User: Here is a design problem: an antibody Fv, a VH paired with a VL, aimed at the Holliday junction resolvase RuvC.
Target sequence, possibly a single domain of the protein: MFLLYKKINNMKILAIDPGTLKSGWVLYDTKTHEILDKGVTDNFGLKLWIKSNVGENTFDATAVEMIASYGMAVGREVFETCLYIGQIMQLMDDNHIPCDLVFRRDVKQAICNNGKAKDPQIRQALIDQFPKTGGGAKPQIGNKKQPGRLYGVTSHIWAALGVAITFAKKKTNTNQT
Starting VH and VL: VH: EVQLQQSGAELVKAGASVKLSCPASGLTFTNGYVHWVKQRPEQGLEWIGRIFTVLGLKKFDPKFQGKATITADTSSNTAYLQLSSLTSEDTAVYYCARAKLGGWGYWGQGTTLTVSS VL: DIQMTQSSSSFSVSLGDRVTITCKATEDVNNRLAWYQQKPGSAPRLLISGASTLQTGVPSRFSGSGSGKDYTLSITSLQTEDVATYYCQQRYYLPWTFGGGTKLEIK

A model of the two together, with the target as the first chain:
């Protein structure tokens, strides 16, 4: 197989699962396949944090989950989330950092090979992709004595991790073409 | 004008603790990290750690975990570095710094710490 | 930790010389490399970020280049105010680490 991974293997991705008031996020390193940092943070504080990390040159690209209505009426919260996504996109554009939107269906397809996968299936498929380096029954997560690479990942951060890996797979396919 | 006006020189006995300050002006304190850097005359520059001021998020070089504590006070726009259980190896100049455009473009003038036996 | 090596600790230089300072990382740092100038009694001054991006107010005789593990700071037509110690810093993997420094001295 062609040596297609060299550029992908040296990329730090900031991935975001945006919410109305708080967003989940992960800083993912494609070279080491590690979560360098993660959190669930209020949207105002997170925007300041992202701007500061642009100034620190911390990441190479961003990936933001985009919401869809699926033909249903949407409330104010969806519009407010879209405005927040727009603020992130503008910040990245102003600083010449690639910013891709990733839909949840694309995450499901990329992670589970199933566009209709449910959250537990997505989480398990993510766990399966990480090395068993920790302690306990789920060594990819591990425990406090022997943390795995997924130690401390909570429900909102799982979604952001799915976005990060989906984006990384998209960059691999684009580079092959 | 951006200024990081560090506290003055300190002479402290081995075994004690010290708290160095980095008051900031001319910038929005809550919009960034404050970094701390150690420089010994023969040893060059070492990154100690950082704090993201508005959220209090901290990272340290593992070599300084347990030695250094970094805090920030957003009401006074001041970051602090506390060093515990001082030894002669802690004698150094300590800088605070903040990012500008992918590097640390804002530096304090440095605080000289001397640890006496 | 990523080690940063500056192969020469000092250079003896003449005014007007072209000076080249090298910095080698133990791992690929993806152009997350900064160069600082430091004069005695002063804090470091950022010259270059992102391996090659010249900072505002830094003379154009300074330039940076390199990629991967190998980076270079160049000064064309050396001036008296360029006599200082120069440090590289990688900013890709924590902890961020500096080179040991390269001191320029006038012959």
């Amino acid at each position: 197989m062609f040596l297609l991974y060299k550029k992908i293997n040296n990329m730090k991705i900031l991935a975001i699962d945006p919410g109305t008031l708080k967003s989940g996020w992960v800083l993912y390193d494609t070279k080491t396949h590690e979560i360098l940092d993660k959190g669930v943070t209020d949207n105002f504080g997170l925007k300041l944090w992202i701007k500061s990390n642009v100034g620190e040159n911390t990441f190479d690209a961003t990936a933001v989950e985009m919401i869809a209505s699926y033909g249903m009426a949407v409330g104010r919260e969806v519009f407010e989330t879209c405005l927040y996504i727009g603020q992130i996109m503008q910040l990245m554009d102003d600083n010449h950092i690639p910013c891709d939107l990733v839909f949840r269906r694309d995450v499901k397809q990329a992670i589970c090979n199933n566009g209709k996968a449910k959250d537990p299936q997505i989480r398990q498929a993510l766990i399966d992709q990480f090395p068993k380096t920790g302690g306990g029954a789920k060594p990819q997560i591990g425990n406090k004595k022997q943390p795995g690479r997924l130690y401390g990942v909570t429900s909102h951060i799982w979604a952001a991790l799915g976005v990060a890996i989906t984006f990384a797979k998209k960059k691999t396919n684009t580079n092959q073409t | 004008e951006v200024q990081l006006q560090q506290s003055g020189a300190e002479l402290v006995k081995a075994g004690a603790s010290v708290k160095l300050s980095c008051p900031a002006s001319g910038l929005t304190f809550t919009n960034g990290y404050v970094h701390w850097v150690k420089q010994r005359p023969e040893q060059g520059l070492e990154w100690i750690g950082r704090i993201f001021t508005v959220l209090g998020l901290k990272k340290f070089d593992p070599k300084f975990q347990g030695k250094a504590t970094i805090t920030a006070d957003t009401s006074s726009n001041t970051a602090y570095l506390q060093l515990s259980s001082l030894t002669s190896e802690d004698t150094a100049v300590y800088y605070c710094a903040r990012a500008k455009l992918g590097g640390w473009g804002y530096w304090g003038q440095g605080t000289t710490l001397t640890v006496s036996s | 930790d990523i080690q940063m090596t500056q192969s020469s600790s000092s250079f003896s230089v003449s005014l007007g010389d072209r000076v080249t300072i090298t910095c080698k990382a133990t791992e690929d740092v993806n152009n997350r490399l900064a160069w600082y100038q430091q004069k005695p009694g002063s804090a470091p001054r950022l010259l270059i970020s992102g391996a090659s991006t010249l900072q505002t107010g830094v003379p154009s005789r300074f330039s940076g280049s390199g990629s991967g593990k190998d980076y270079t700071l160049s000064i064309t037509s050396l001036q008296t105010e360029d006599v200082a110690t120069y440090y590289c810093q990688q900013r890709y993997y924590l902890p961020w680490t500096f080179g040991g420094g390269t001191k320029l001295e006038i012959k």
What is this target, and where does the antibody sit?

Expert: RuvC is a bacterial enzyme that cuts Holliday junctions, the four-way DNA crossings formed during recombination. The modelled site centres on a helical stretch from Phe44 to Glu56, flanked by loops around Asn10 to Lys12 and Asn57 to Asp60. It mixes greasy residues (Phe44, Leu48, Trp49) with polar and charged ones (Ser52, Glu56, Lys12, Asp60). VH mostly covers the helices and VL the loops. Residues are numbered sequentially along each chain.

The structures are computed, and the effect of each mutation is inferred from how a prediction model rates the interface; nothing here is measured.

User: The first round pairs two mutations, VH Leu57 to Ala in CDR-H2 and VH Leu101 to Asn in CDR-H3. If both go into the binder, is the complex with the target more or less stable?

Expert: More stable, by prediction, so both are carried forward. In the start, Leu57 only grazes the target's Trp49 and Leu101 only grazes Gly55; neither replacement holds a lasting contact. Perhaps two greasy side chains with so little to grip are cheap to give up, but the pair can't be separated. VH Val54 now rests against Leu48, while VL Glu27 loses its salt bridge with Lys31, so the contacts don't fully explain the gain.

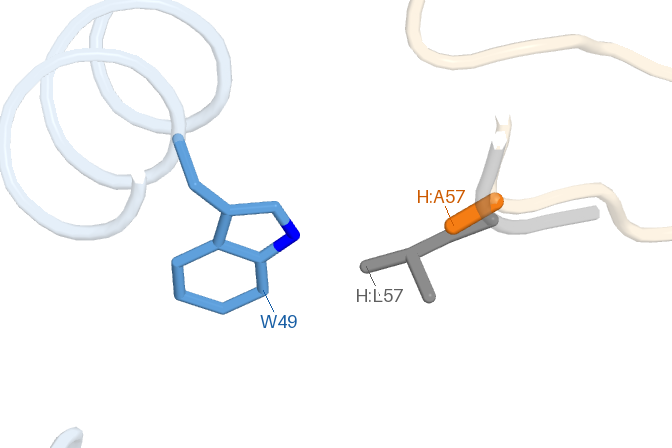
VH Leu57 to Ala beside the target's Trp49, with the old side chain in gray, the new one in orange and the target in blue. In every panel, a dashed line is a polar contact in that particular model; the text goes by what most predictions agree on, which may be fewer bonds.

User: Next, VH Gly32 to Arg in CDR-H1 together with VL Asp28 to Asn in CDR-L1. Is this variant better, worse, or the same as the running best for binding the target?

Expert: Much worse, according to the prediction, so neither is kept. Gly32 gives a backbone hydrogen bond to the target's Ser52, and Asp28 hydrogen-bonds to Asn10. The variant's placement is too uncertain to read new contacts. Arg puts a long, charged side chain where Gly has none, which may be hard to accommodate, but Asp28 to Asn could share the blame.

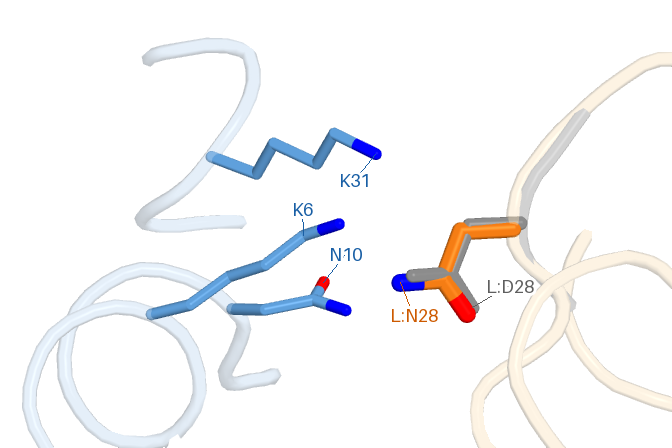
VL Asp28 to Asn, laid onto the earlier design's pose, near the target's Lys6, Asn10 and Lys31.

User: Now VH Ala99 to Thr in CDR-H3, along with VL Tyr92 to Phe in CDR-L3. Claim: this variant and the running best bind the target about equally. True or false?

Expert: False; the variant is predicted to bind much worse, and the running best stands. Ala99 sits against the target's Glu56. Tyr92 hydrogen-bonds to Asn10, lies against Lys12 and adds a backbone hydrogen bond to Lys12. Phe lacks Tyr's hydroxyl and Thr is bulkier than Ala, so either could plausibly hurt. With no reliable pose for the variant, the round can't say which does.

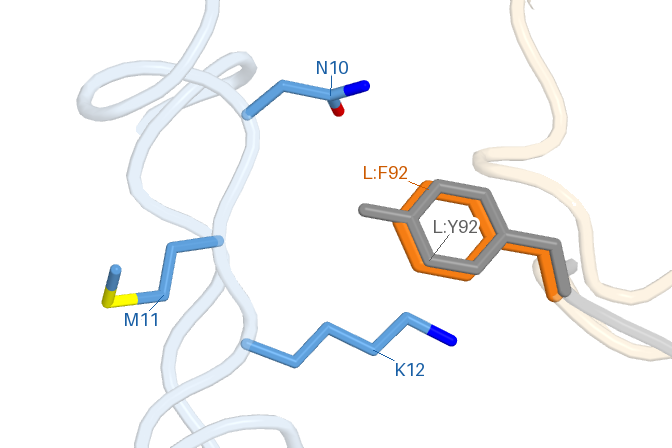
VL Tyr92 to Phe near the target's Asn10, Met11 and Lys12.

User: Take VH Lys100 to Val, in CDR-H3. Does binding to the target get worse or better?

Expert: Worse, most likely, and by a large predicted margin; Lys100 stays. The contacts don't explain it. Neither Lys100 nor Val100 holds on to the target, and although VH Val54 loses its contact with Leu48, several hydrogen bonds appear elsewhere, including one between the backbones of VH Gly102 and the target's Gly55. A residue can evidently matter to the prediction without touching the target.

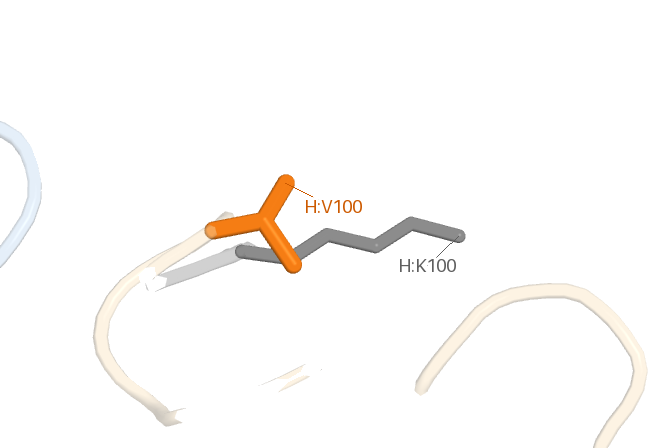
VH Lys100 to Val, with no target residue close enough to be drawn.

User: Suppose someone swaps in VH Trp104 to Lys, also in CDR-H3. Is that an upgrade for binding?

Expert: No, a downgrade, the model predicts, so Trp104 remains. Trp104 hydrogen-bonds to the target's Glu56. Lys has the opposite charge to Glu56, yet Lys104 makes no lasting contact with it. VL Arg91 also drops its hydrogen bond to Glu56's backbone, though VH Lys59 gains a salt bridge with Asp37. Losing Trp104's polar contact is a likely part of the cost.

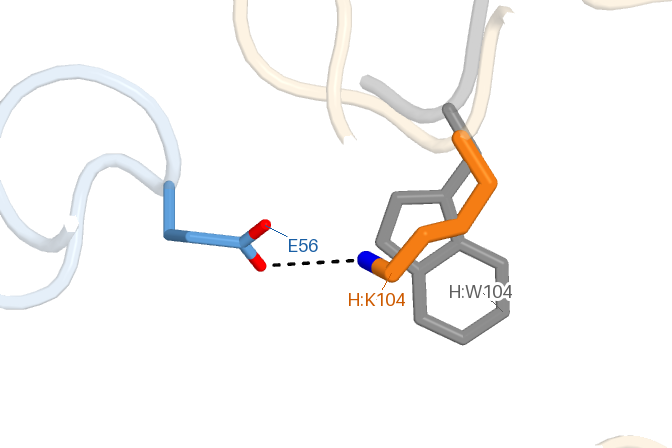
VH Trp104 to Lys near the target's Glu56.

User: Then VH Tyr33 to Asn, in CDR-H1. With that mutation, is the complex more or less stable?

Expert: Much less stable, by prediction, and the mutation is dropped. Tyr33 hydrogen-bonds to the target's Trp49 and Asn53 and lies across Ser52, Asn53 and Glu56. Asn33 still hydrogen-bonds, now to Ser52 and Glu56, but that broad contact is gone. The likely reason is size: a small polar side chain can't replace the surface of a large aromatic one.

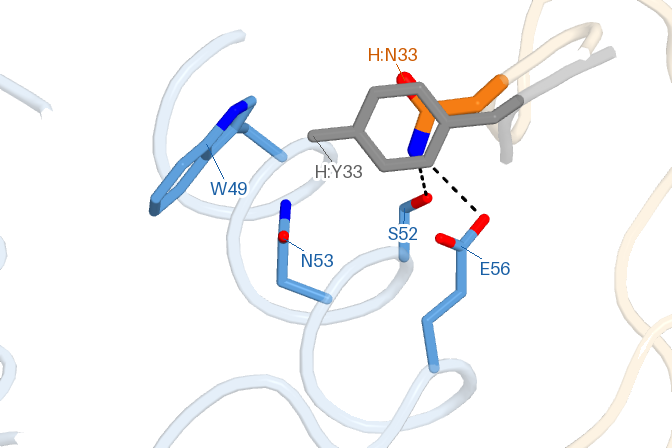
VH Tyr33 to Asn near the target's Trp49, Ser52, Asn53 and Glu56.

User: Two together again: VH His35 to Arg in CDR-H1 and VH Val54 to Leu in CDR-H2. Better, worse, or the same as the running best?

Expert: Worse, and the predicted drop is large, so both are set aside. Arg35 trades His35's hydrogen bond to Glu56 for a salt bridge, which looks favorable on paper. Leu54 leans on Phe44 instead of Leu48. Meanwhile the hydrogen bonds from VL Asn30 and Tyr92 to Asn10 disappear, as does VH Gly32's to Ser52. Those losses may contribute, but the contacts don't settle which mutation is at fault.

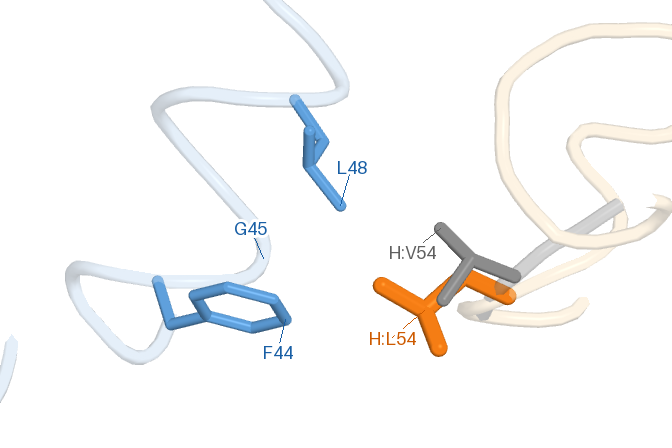
VH Val54 to Leu near the target's Phe44, Gly45 and Leu48.

User: Another pair: VH His35 to Tyr in CDR-H1 and VH Gly102 to Asn in CDR-H3. Claim: the variant and the running best bind about equally. True or false?

Expert: False; the variant is predicted to bind far less well, and neither mutation is adopted. Tyr35 keeps the hydrogen bond to the target's Glu56. Asn102 touches the target's Val54, Gly55, Glu56 and Asn57 only lightly, where Gly102 brushes Gly55 alone. VH Tyr33 loses its contact with Glu56, even as VH Arg50 and Lys59 gain salt bridges with Asp37. Crowding by a side chain at 102 is possible, but the pair leaves it unproven.

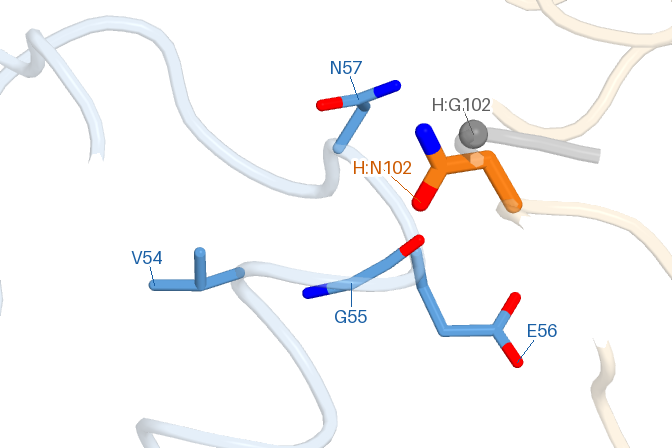
VH Gly102 to Asn near the target's Val54, Gly55, Glu56 and Asn57.

User: On to VH Leu55 to Asp, in CDR-H2. Does binding get worse or better?

Expert: Worse, most likely, and severely so in the prediction; Leu55 stays. Leu55 rests on the target's Gly45. With Asp there, the whole pose shifts, and residue 55 ends up skimming Asp94 and His96. VH Phe52 also loses its contact with Leu48. A plausible reason is that a negative charge is a poor substitute for a greasy side chain here.

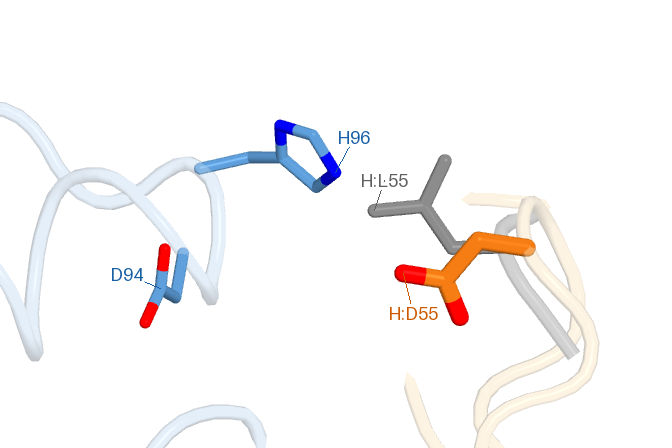
VH Leu55 to Asp near the target's Asp94 and His96, with the old binder laid onto the new pose.

User: What about VH Gly102 to Val on its own? Is it an upgrade for binding?

Expert: No, a steep downgrade by prediction, so Gly102 is retained. Gly102 sits lightly against the target's Gly55. The model can't place the Val variant dependably, so its contacts can't be read. Since Val adds bulk where Gly has no side chain, lack of room is a reasonable inference, and it would also fit the earlier Asn result.

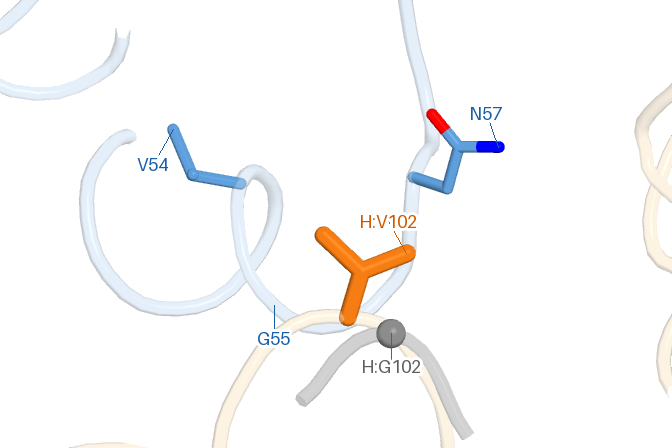
VH Gly102 to Val near the target's Val54, Gly55 and Asn57.

User: Now VL Tyr92 to Arg, in CDR-L3. Is the complex more or less stable?

Expert: Less stable, the model expects, and Tyr92 stays. Arg92 looks busy: it hydrogen-bonds to Asn10, keeps the contacts with Lys12 and gains a salt bridge with Asp60. But it also brings a positive charge close to Lys12, a likely penalty. Elsewhere, VH Trp104 and VL Arg91 lose hydrogen bonds to Glu56. More contacts don't guarantee a better prediction.

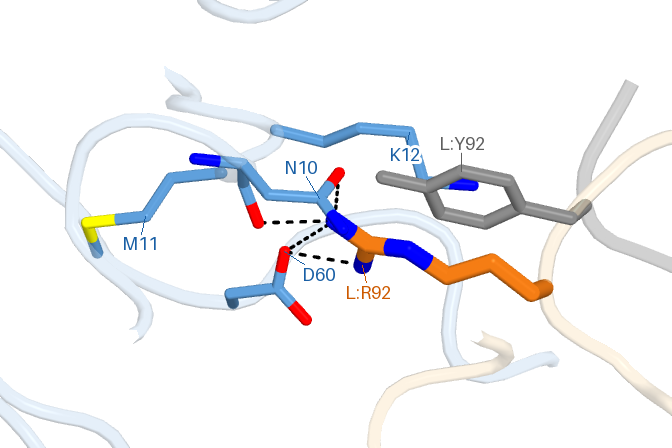
VL Tyr92 to Arg near the target's Asn10, Met11, Lys12 and Asp60.

User: And VL Asn30 to His, in CDR-L1? Better, worse, or the same as the running best?

Expert: Much worse, in the model's estimate, so Asn30 is kept. Its side chain hydrogen-bonds to the backbone of the target's Asn10. His is also polar but larger, and may not fit the same spot. That is tentative, because the variant's pose is too unsure to show what His30 does.

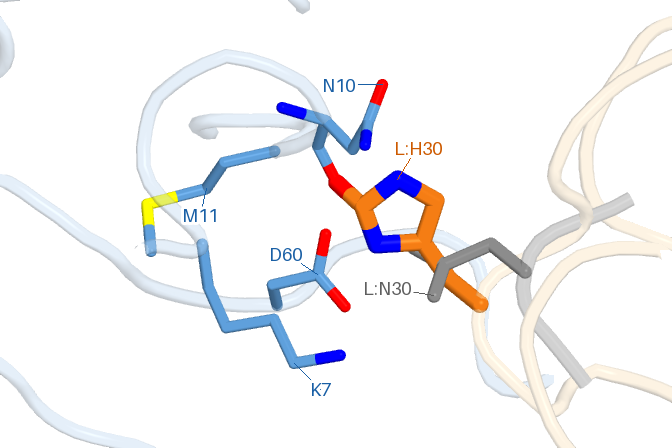
VL Asn30 to His near the target's Lys7, Asn10, Met11 and Asp60.

User: Back to VL position 92, with Tyr92 to Trp. Claim: the variant and the running best bind about equally. True or false?

Expert: True, about equally, as far as the prediction goes; with no gain, the running best keeps Tyr92. Trp92 gives up the hydrogen bond to Asn10 but still lies against Lys12 and keeps the backbone hydrogen bond there. VL Arg32 also picks up a hydrogen bond to Asn57. A large aromatic side chain over Lys12 probably preserves much of what Tyr offers.

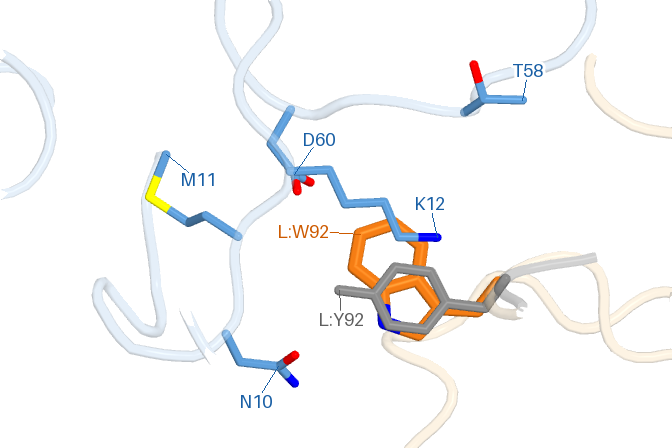
VL Tyr92 to Trp near the target's Asn10, Met11, Lys12, Thr58 and Asp60.

User: Next, VH Val54 to Tyr, in CDR-H2. Does binding get worse or better?

Expert: Better, most likely, so Tyr54 joins the running best. Val54 reaches only the target's Leu48, whereas Tyr54 spreads over Phe44, Gly45 and Leu48. VH Leu55 gives up its contact with Gly45, but VH Gly102 regains its backbone hydrogen bond with Gly55. The likely advantage is a larger aromatic surface on a greasy patch.

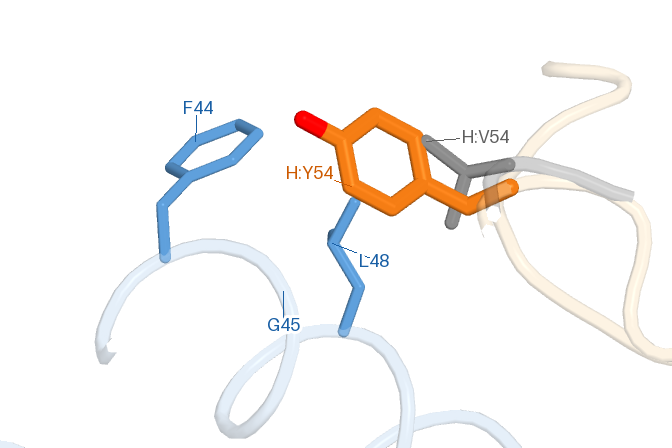
VH Val54 to Tyr near the target's Phe44, Gly45 and Leu48.

User: So where does the design end up?

Expert: This is the overall best. It carries VH Leu57 to Ala, Leu101 to Asn and Val54 to Tyr, with VL unchanged, and is predicted to bind far better than the start.
Final VH and VL: VH: EVQLQQSGAELVKAGASVKLSCPASGLTFTNGYVHWVKQRPEQGLEWIGRIFTYLGAKKFDPKFQGKATITADTSSNTAYLQLSSLTSEDTAVYYCARAKNGGWGYWGQGTTLTVSS VL: DIQMTQSSSSFSVSLGDRVTITCKATEDVNNRLAWYQQKPGSAPRLLISGASTLQTGVPSRFSGSGSGKDYTLSITSLQTEDVATYYCQQRYYLPWTFGGGTKLEIK

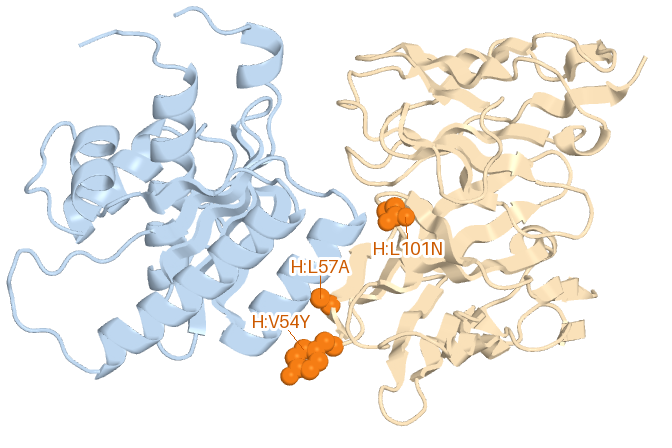
The whole final complex, with the target in pale blue, the binder in pale orange and the side chains that differ from the start as orange spheres.

User: What does this target want from a binder, then?

Expert: The predictions favor large aromatic side chains on the helices: VH Tyr33 across Ser52, Asn53 and Glu56, and VH Tyr54 over Phe44, Gly45 and Leu48, with Phe52 alongside. VH position 55 favors greasy Leu over Asp.

Glu56 calls for polar or positive partners, a role filled by VH His35, VH Trp104 and VL Arg91. Charge alone isn't enough: Lys104 does worse than Trp, and Arg35 and Tyr35 appear only in losing pairs, so neither is judged alone.

On the loops, VL Asn30 suits Asn10 better than His does, and VL Arg32 reaches Asn57, Phe59 and Asp60. VL position 92 favors Tyr or Trp against Lys12; Arg does worse there, and Phe is untested alone.

Avoid adding a side chain at VH Gly102; Val is clearly unfavorable, and Asn fails only in a pair. Gly32 deserves similar caution, with weaker evidence. Keep VH Lys100, even though its contacts don't say why. Trimming greasy side chains that hardly meet the target, as at VH 57 and 101, can pay off, though those two are tried only together. All of this is what the model favors; whether the antibody really binds is unknown.